# Side-chain replacements in a minibinder against an Actinomycetota sugar acetyltransferase

The target is a sugar acetyltransferase from Actinomycetota.

Target sequence: MSSFFAFIRPLVGGIVRTTSEMFTRLAVIGPKDIRAKRFGEFGSGSSISWPTGSGFGEKWIWIGEDVLIAAHVTLSAGMGPGQEMLTNPVVRIGDRCLIGRGTSIIGHLTIEIGDDVFTGMNVYITDQNHGYEELDVPIGKQLPNEEAVEIGKGSWIGSGAIILPGSKIGDHVVVGANSVVTGEIPSYSVAVGSPAKVIRQYDGNSWELLKKKNPNL

Starting binder sequence: MSIEELEEEIKENAEGDLSWEELFPLVKAAELGDREKLKEALKDVIEKHKDTVDGDFFEKLLEMVEEGEVTMDEVYEFVMNYMEVAMMKK

A model of the two together, with the target as the first chain:
Amino acid sequence: MSSFFAFIRPLVGGIVRTTSEMFTRLAVIGPKDIRAKRFGEFGSGSSISWPTGSGFGEKWIWIGEDVLIAAHVTLSAGMGPGQEMLTNPVVRIGDRCLIGRGTSIIGHLTIEIGDDVFTGMNVYITDQNHGYEELDVPIGKQLPNEEAVEIGKGSWIGSGAIILPGSKIGDHVVVGANSVVTGEIPSYSVAVGSPAKVIRQYDGNSWELLKKKNPNL
Amino acid sequence: MSIEELEEEIKENAEGDLSWEELFPLVKAAELGDREKLKEALKDVIEKHKDTVDGDFFEKLLEMVEEGEVTMDEVYEFVMNYMEVAMMKK
């Protein structure tokens, strides 16, 4: 058994890889697909790649025009399928965005992503945390806290970044790979770290590296 | 040379000359599994950046694509990794 399998495995593997590429092309979800009609908005020129992530609440998710949602992206609104949300949209993705492979955008109040936003791979964006103040209740069973998330137009969210509730990322911001954003990042900045801190900012002429100030000021 | 070795060379040597507008067609073709569009987009980028350090990286990538040495997933990751390096160099 193992000798025969080892003999044919390279050929079968080649066929599987070629066939998989063909399925990727055929399985893309575009605006005319029944799956796209589940969304509150699904703009022209937009697509969701196969295989999809697991998500729900598409009724409350708006996708603009010319958006590429890569494979394994999870888009969710609410705590489960069929929930009636108090906000609409719960998740809004602007025009000409790329949502990179494996990214999760999980909304409960409002996640708003401006036009021309690009994420790397495996970014995590959420507007909800669990409450923690009741000492005798497991944290996972406490009522959630929700704070809106905003990502301004033209921003780049590096691979592995985590965008937490209440984050307000301005226009033309670069968030470095594996950063954790918890607050405000002004427009035209580069921010890195956990928690993310601005390390460069555009001053009208060039991108200046922000250094620790001289303590003798 | 492997794709992993080429990615290492990008981290050390890339100049960041290619814009997202130039790279997006590559990412899109790779994501959608369209090898022929990927080859066309690579040739366009290589011609625009002829005789540059960054153009050489993409010429090597095209060779790997033409020889069947890389998957569309590996191409996607390569282009995204290049762009992340380029963004941090500016």

All structures and binding effects described here are computed rather than measured, so they may be mistaken.

Round 1. The replacement K28F, in binder helix 2, is predicted to be deleterious. The lysine lies against target L68, and the phenylalanine does the same without finding another partner. An aromatic ring beside a leucine looks reasonable, so the contacts don't explain the loss, although removing the positive charge may matter. The starting design remains the baseline.

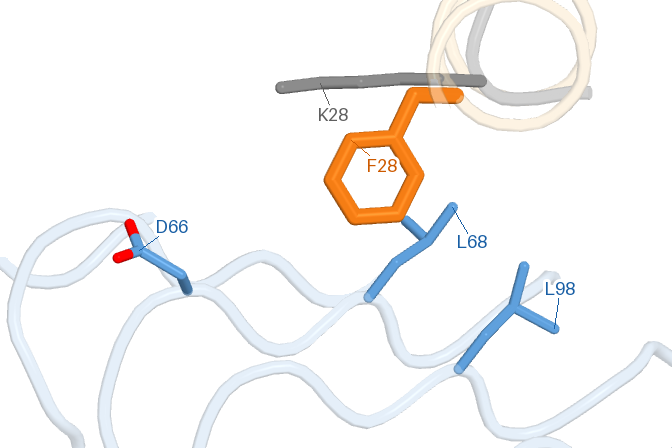
K28F beside target D66, L68 and L98, with the old side chain in gray, the new one in orange and target residues in blue. In every panel, a dashed line is a polar contact in that particular model; the text follows the consensus of the predictions, so the two can differ.

Round 2. With M83L and M88R together in helix 5, the modelled interaction gets weaker. Leucine rests on target W156 just as M83 does. M88 grazes a hydrophobic patch of target V174, V190 and V192, whereas arginine finds no lasting partner. Elsewhere, binder M87 reaches target V174 and binder E84 loses contact with W156. A charged group is a plausible mismatch for a cluster of valines, but either replacement could be responsible, and neither is kept.

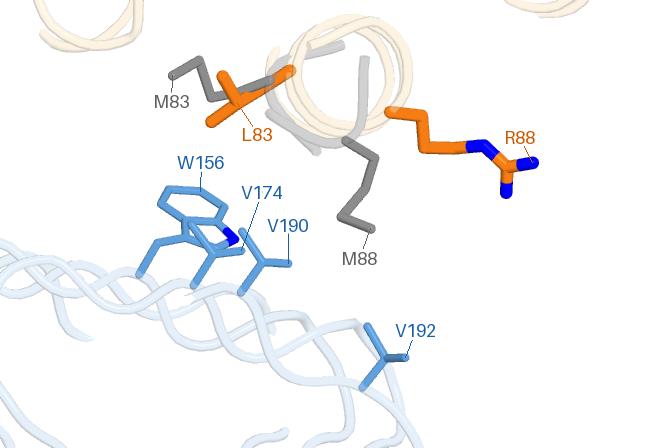
M83L and M88R with target W156, V174, V190 and V192.

Round 3. Pairing L32R in helix 2 with K90H at the C-terminus is predicted to be neutral. Position 32 trades a hydrophobic contact with target V28 for a hydrogen bond to target S47. Position 90 gives up its faint contact with target W207, and binder M87 again picks up V174. These changes may offset one another, or each may simply be small. The baseline is unchanged.

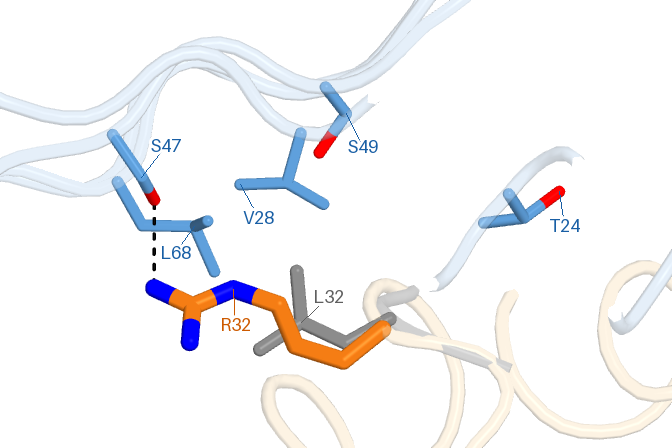
L32R with target T24, V28, S47, S49 and L68.

Round 4. M83G and M87A, both in helix 5, are together expected to enhance affinity. In the baseline, both methionines lean on target W156. Afterwards G83 only skims that ring, while A87 keeps the contact and also reaches target V174. Binder M88 now settles against target V190. One reading is that removing bulk lets the end of the helix sit more snugly over the tryptophan and the valines, enough to outweigh glycine's poor helix propensity. The credit belongs to the pair, and both replacements enter the baseline.

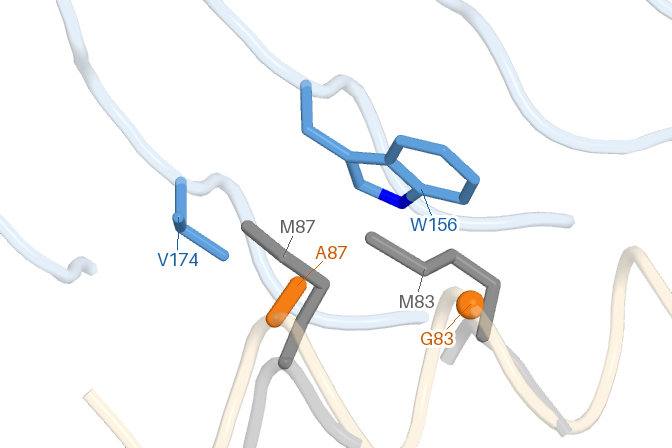
M83G and M87A with target W156 and V174.

Round 5. F24D in helix 2 makes the modelled interaction weaker than in the new baseline. The phenylalanine spans target L68, L98 and F118, while aspartate manages only a glancing contact with L98. Binder M80 also shifts from target W156 toward F118 and M121, and binder A87 loses V174. The likely problem is that a short, charged side chain leaves this hydrophobic patch uncovered and is costly to shield from water. F24 stays.

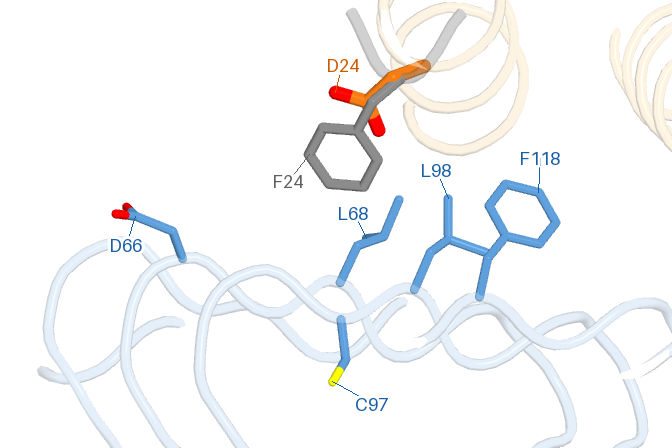
F24D with target D66, L68, C97, L98 and F118.

Round 6. D73N, in helix 5, is expected to leave affinity about where it is. The aspartate forms a salt bridge with target R101, and the asparagine holds the same arginine through a hydrogen bond. A neutral polar partner seems sufficient here, perhaps because binder E31 already offers R101 a negative charge. The baseline keeps D73.

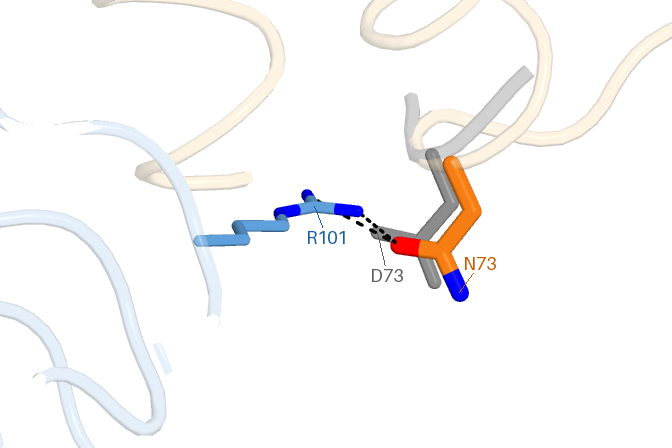
D73N with target R101.

Round 7. Two aromatic replacements in helix 5, M80Y and M88F, are predicted to be deleterious. M80 touches target L98, G120 and W156. Tyrosine leaves L98, lies along T119, G120 and W156, and hydrogen-bonds to the backbone of T119 and G120. F88 adds target V174 and G176 to the existing V190 contact but loses the backbone hydrogen bond that M88 makes with target R200. Meanwhile binder E31 moves against R101 and binder E77 leaves M121.

The added contacts don't translate into a better prediction. Rigid rings may fit these sites less comfortably than flexible methionines, though the two effects can't be separated. Both replacements are dropped.

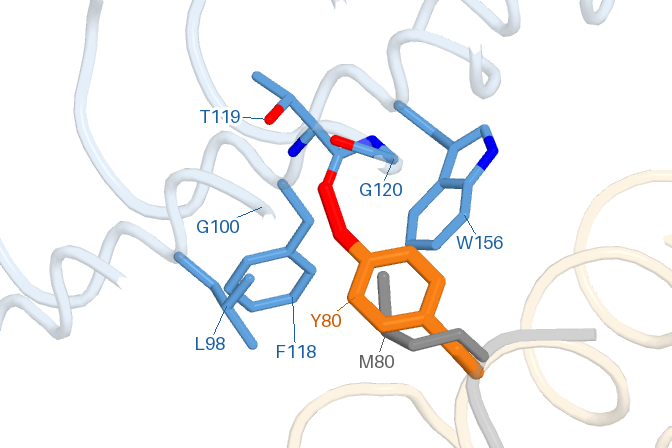
M80Y with target L98, G100, F118, T119, G120 and W156.

Round 8. E84V in helix 5 is expected to reduce affinity sharply. The glutamate lies against target W156 and hydrogen-bonds to both the backbone and the side chain of target S159. Valine retains the tryptophan contact but has no polar group for the serine, and extra contact between binder E31 and target R101 doesn't compensate. This suggests that the carboxylate on the S159 loop is a major anchor. Valine's branching, which is unfavorable in a helix, may add to the cost. E84 is retained.

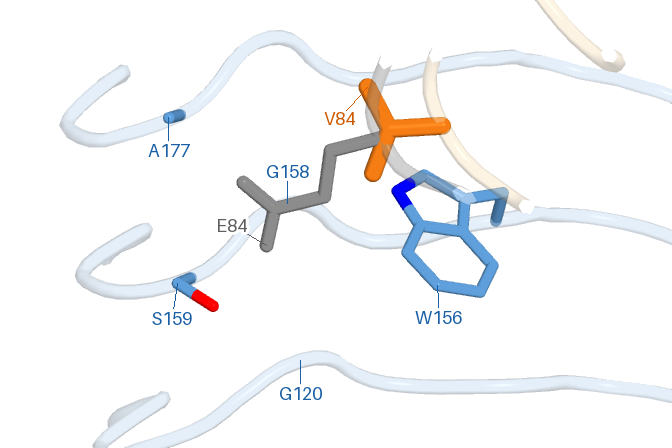
E84V with target G120, W156, G158, S159 and A177.

Round 9. With W20R in helix 2, the modelled interaction gets stronger. The tryptophan sits against target F118 and W156. Arginine gives up W156 but stays on F118, adds contact with G154, and hydrogen-bonds to the backbone of target D116 and G154. Elsewhere, binder E31 gains contact with R101 and binder M80 loses W156. Arginine probably suits this spot because its aliphatic stem can cover the edge of the hydrophobic patch while its guanidinium reaches the backbone carbonyls beyond. W20R joins M83G and M87A in the baseline.

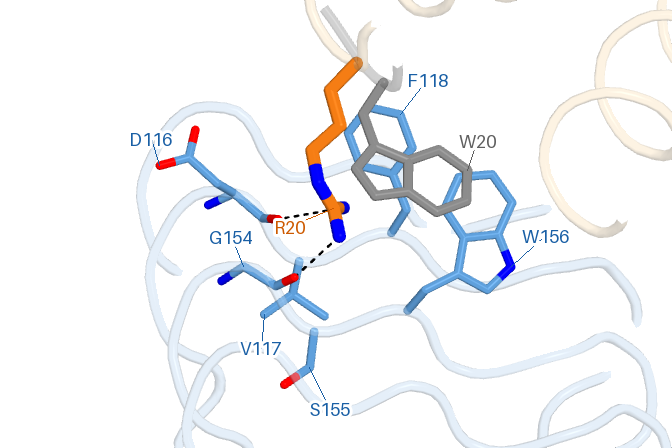
W20R with target D116, V117, F118, G154, S155 and W156.

Round 10. K90H, this time alone, is predicted to be neutral. In the current baseline the terminal lysine rests on target W207, whereas histidine only brushes W207 and V190. Chain ends tend to be mobile, which may be why loosening this contact costs so little, and the result agrees with round 3. K90 stays.

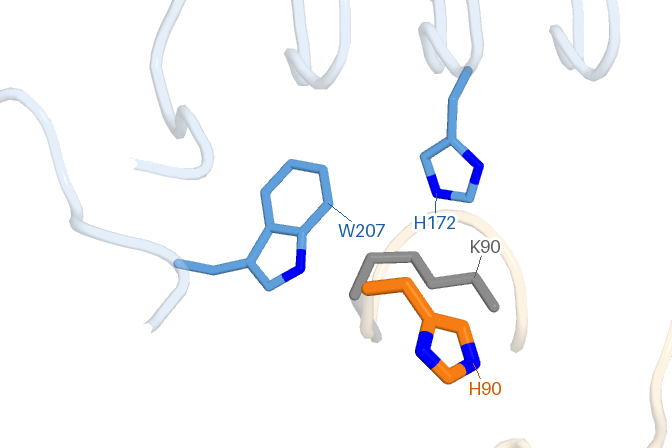
K90H with target H172 and W207.

Round 11. Combining E21K in binder helix 2 with Y76F in helix 5 leaves the modelled interaction essentially unchanged. Binder position 21 has no stable contact with the target in either form. Y76 lies against target R101 and M121 and hydrogen-bonds to the R101 backbone. Phenylalanine loses that bond, keeps both neighbors and adds target A70. The hydroxyl therefore looks dispensable as long as the ring is present, although the new contact could be masking a cost. Neither replacement is carried forward.

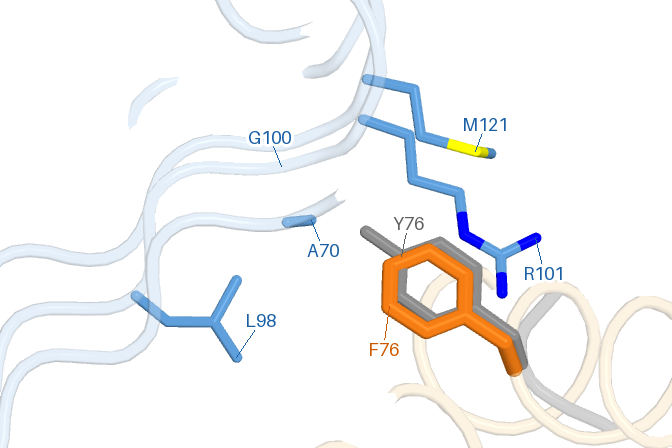
Y76F with target A70, L98, G100, R101 and M121.

Round 12. No real change in affinity is expected from E77D in helix 5. The glutamate runs alongside target M121, which the shorter aspartate hardly reaches, and binder M80 loses its contact with target G120. The charge is preserved, and the lost contacts appear to contribute little. The baseline keeps E77.

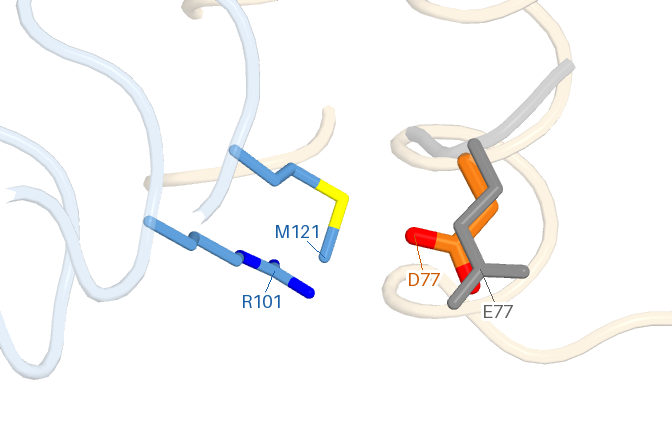
E77D with target R101 and M121.

Round 13. G83A in helix 5 is predicted to be neutral. The added methyl group turns a marginal contact with target W156 into a definite one. Elsewhere on the interface, binder D34 loses its contact and salt bridge with target R25, and binder R35 loses its salt bridge with target E21. A local gain may be cancelling those losses, or none of them may matter much. Either way, position 83 appears to have room for alanine, but glycine remains in the baseline.

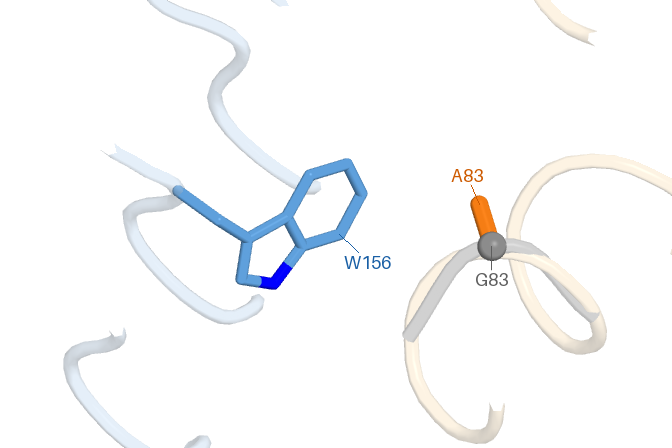
G83A with target W156.

Round 14. Making V27L in helix 2 along with E84M in helix 5 is expected to reduce affinity. Leucine touches target L98 as valine does, although binder M80 loses its own contact with L98. M84 moves onto target G158 and G176, leaving W156 and giving up the hydrogen bonds to S159. Given round 8, the missing glutamate is the likelier cause, but a contribution from V27L can't be excluded. Both are discarded.

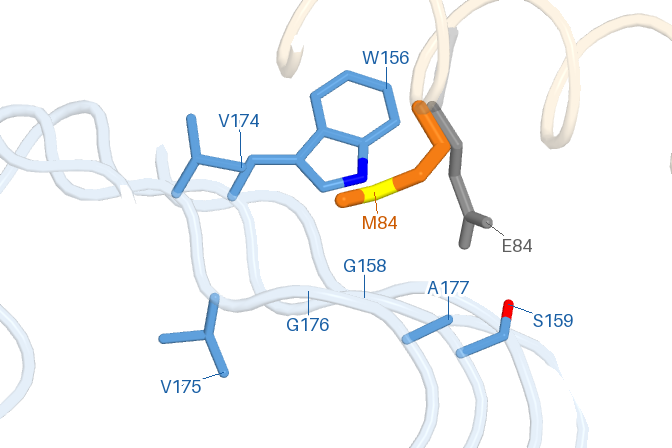
E84M with target W156, G158, S159, V174, V175, G176 and A177.

Round 15. K28F is tried on the current baseline, and the modelled interaction gets weaker. As in round 1, both side chains contact target L68, so the contacts offer no explanation. Seeing the same result in two backgrounds does strengthen the case that this helix 2 position prefers a flexible, charged lysine to an aromatic ring. K28 stays.

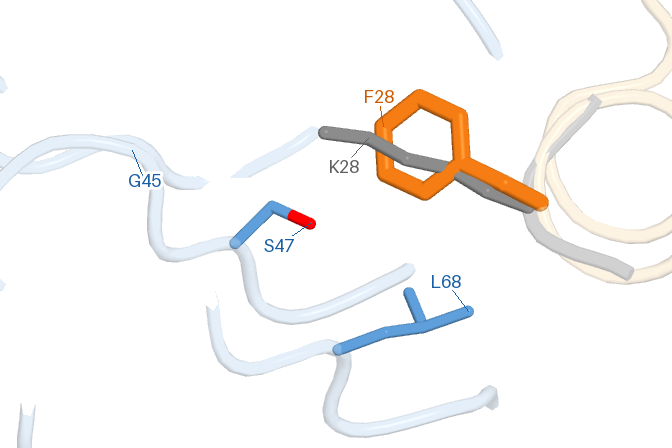
K28F with target G45, S47 and L68.

Round 16. R35F, in helix 3, has little effect on predicted affinity. The arginine's salt bridge with target E21 disappears, and phenylalanine makes no consistent contact in its place. The neighboring binder D34 also disengages from target R25. The same salt bridges vanish without a net penalty in round 13, so they probably add little, as is common for ion pairs exposed to water. The replacement is not adopted.

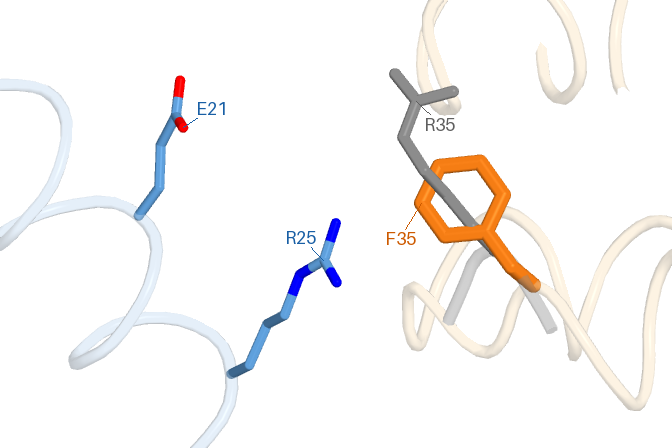
R35F with target E21 and R25.

Round 17. The helix 5 pair E84Y and M88D is predicted to be strongly deleterious. Tyrosine lies against target W156, G158 and G176 and hydrogen-bonds to the A177 backbone, but the bonds to S159 are gone. D88 keeps the backbone hydrogen bond to target R200 while losing the hydrophobic contact with V190. Binder A87 also comes away from V174, and binder M80 trades G120 for W156. Losing the serine anchor and putting a charge near the valines could both contribute, in unknown proportions. The baseline stands.

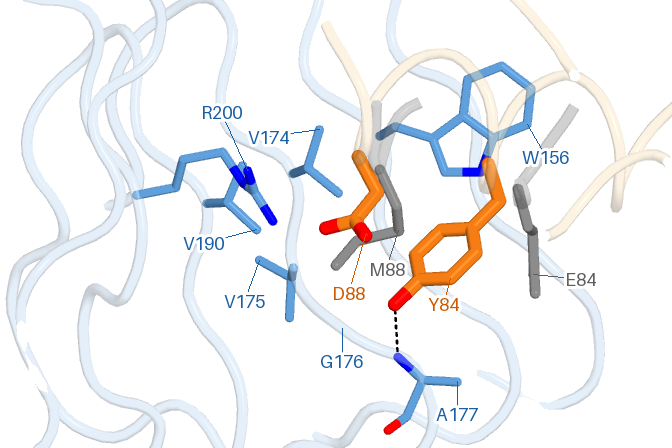
E84Y and M88D with target W156, V174, V175, G176, A177, V190 and R200.

Round 18. F24H in helix 2 is expected to reduce affinity. Histidine keeps the contact with target F118 but loses L68 and L98, both of which phenylalanine covers. Taken with F24D, this suggests that a ring alone is insufficient and that the site wants a sizeable nonpolar side chain. F24 is kept.

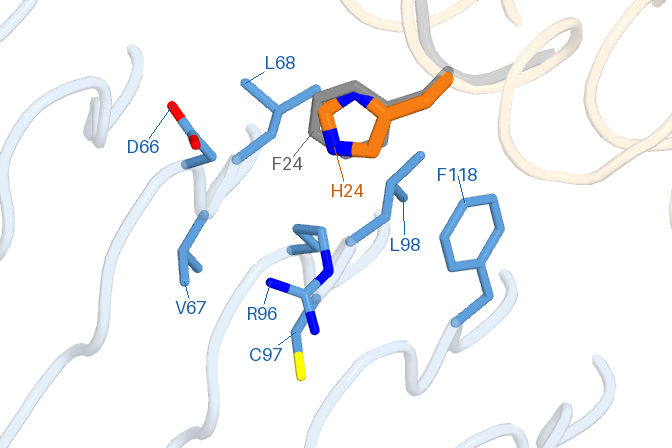
F24H with target D66, V67, L68, R96, C97, L98 and F118.

The best design overall is the baseline established in round 9, carrying W20R, M83G and M87A. Its modelled interaction is much stronger than that of the starting design, and its interface is predicted with confidence.

Final binder sequence: MSIEELEEEIKENAEGDLSREELFPLVKAAELGDREKLKEALKDVIEKHKDTVDGDFFEKLLEMVEEGEVTMDEVYEFVMNYGEVAAMKK

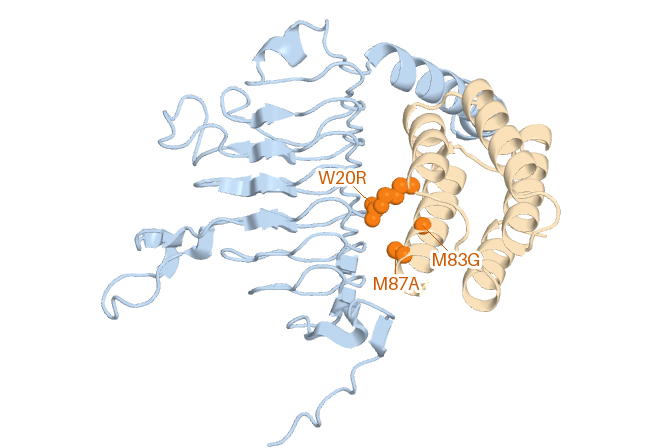
The whole final complex, with the target in pale blue, the binder in pale orange and the side chains that differ from the start as orange spheres.

For this target, the predictions favor a binder whose helices 2 and 5 cover the hydrophobic strand surface and hydrogen-bond to its edges. On helix 2, that means phenylalanine at position 24 over target L68, L98 and F118, and arginine at 20 reaching the backbone of target D116 and G154. On helix 5, the clearest preference is for glutamate at 84, bonded to target S159, since every variant without it fares worse. Small residues at 83 and 87 are favored as a pair beside target W156, with glycine or alanine at 83 and alanine at 87. Methionine is the safest choice at 80 and 88, although the alternatives appear only in double replacements. Binder E31 engages target S49, A71 and R101 in the model, but its importance is untested.

The predictions are more permissive at binder positions 21, 32, 35, 73, 76, 77 and 90, at least for the replacements tried. They argue against polar or charged side chains at 24, phenylalanine at 28, and hydrophobic or aromatic substitutes for E84. More tentatively, they also discourage a charge at 88, next to the target's valines, and aromatic rings at 80 and 88 together.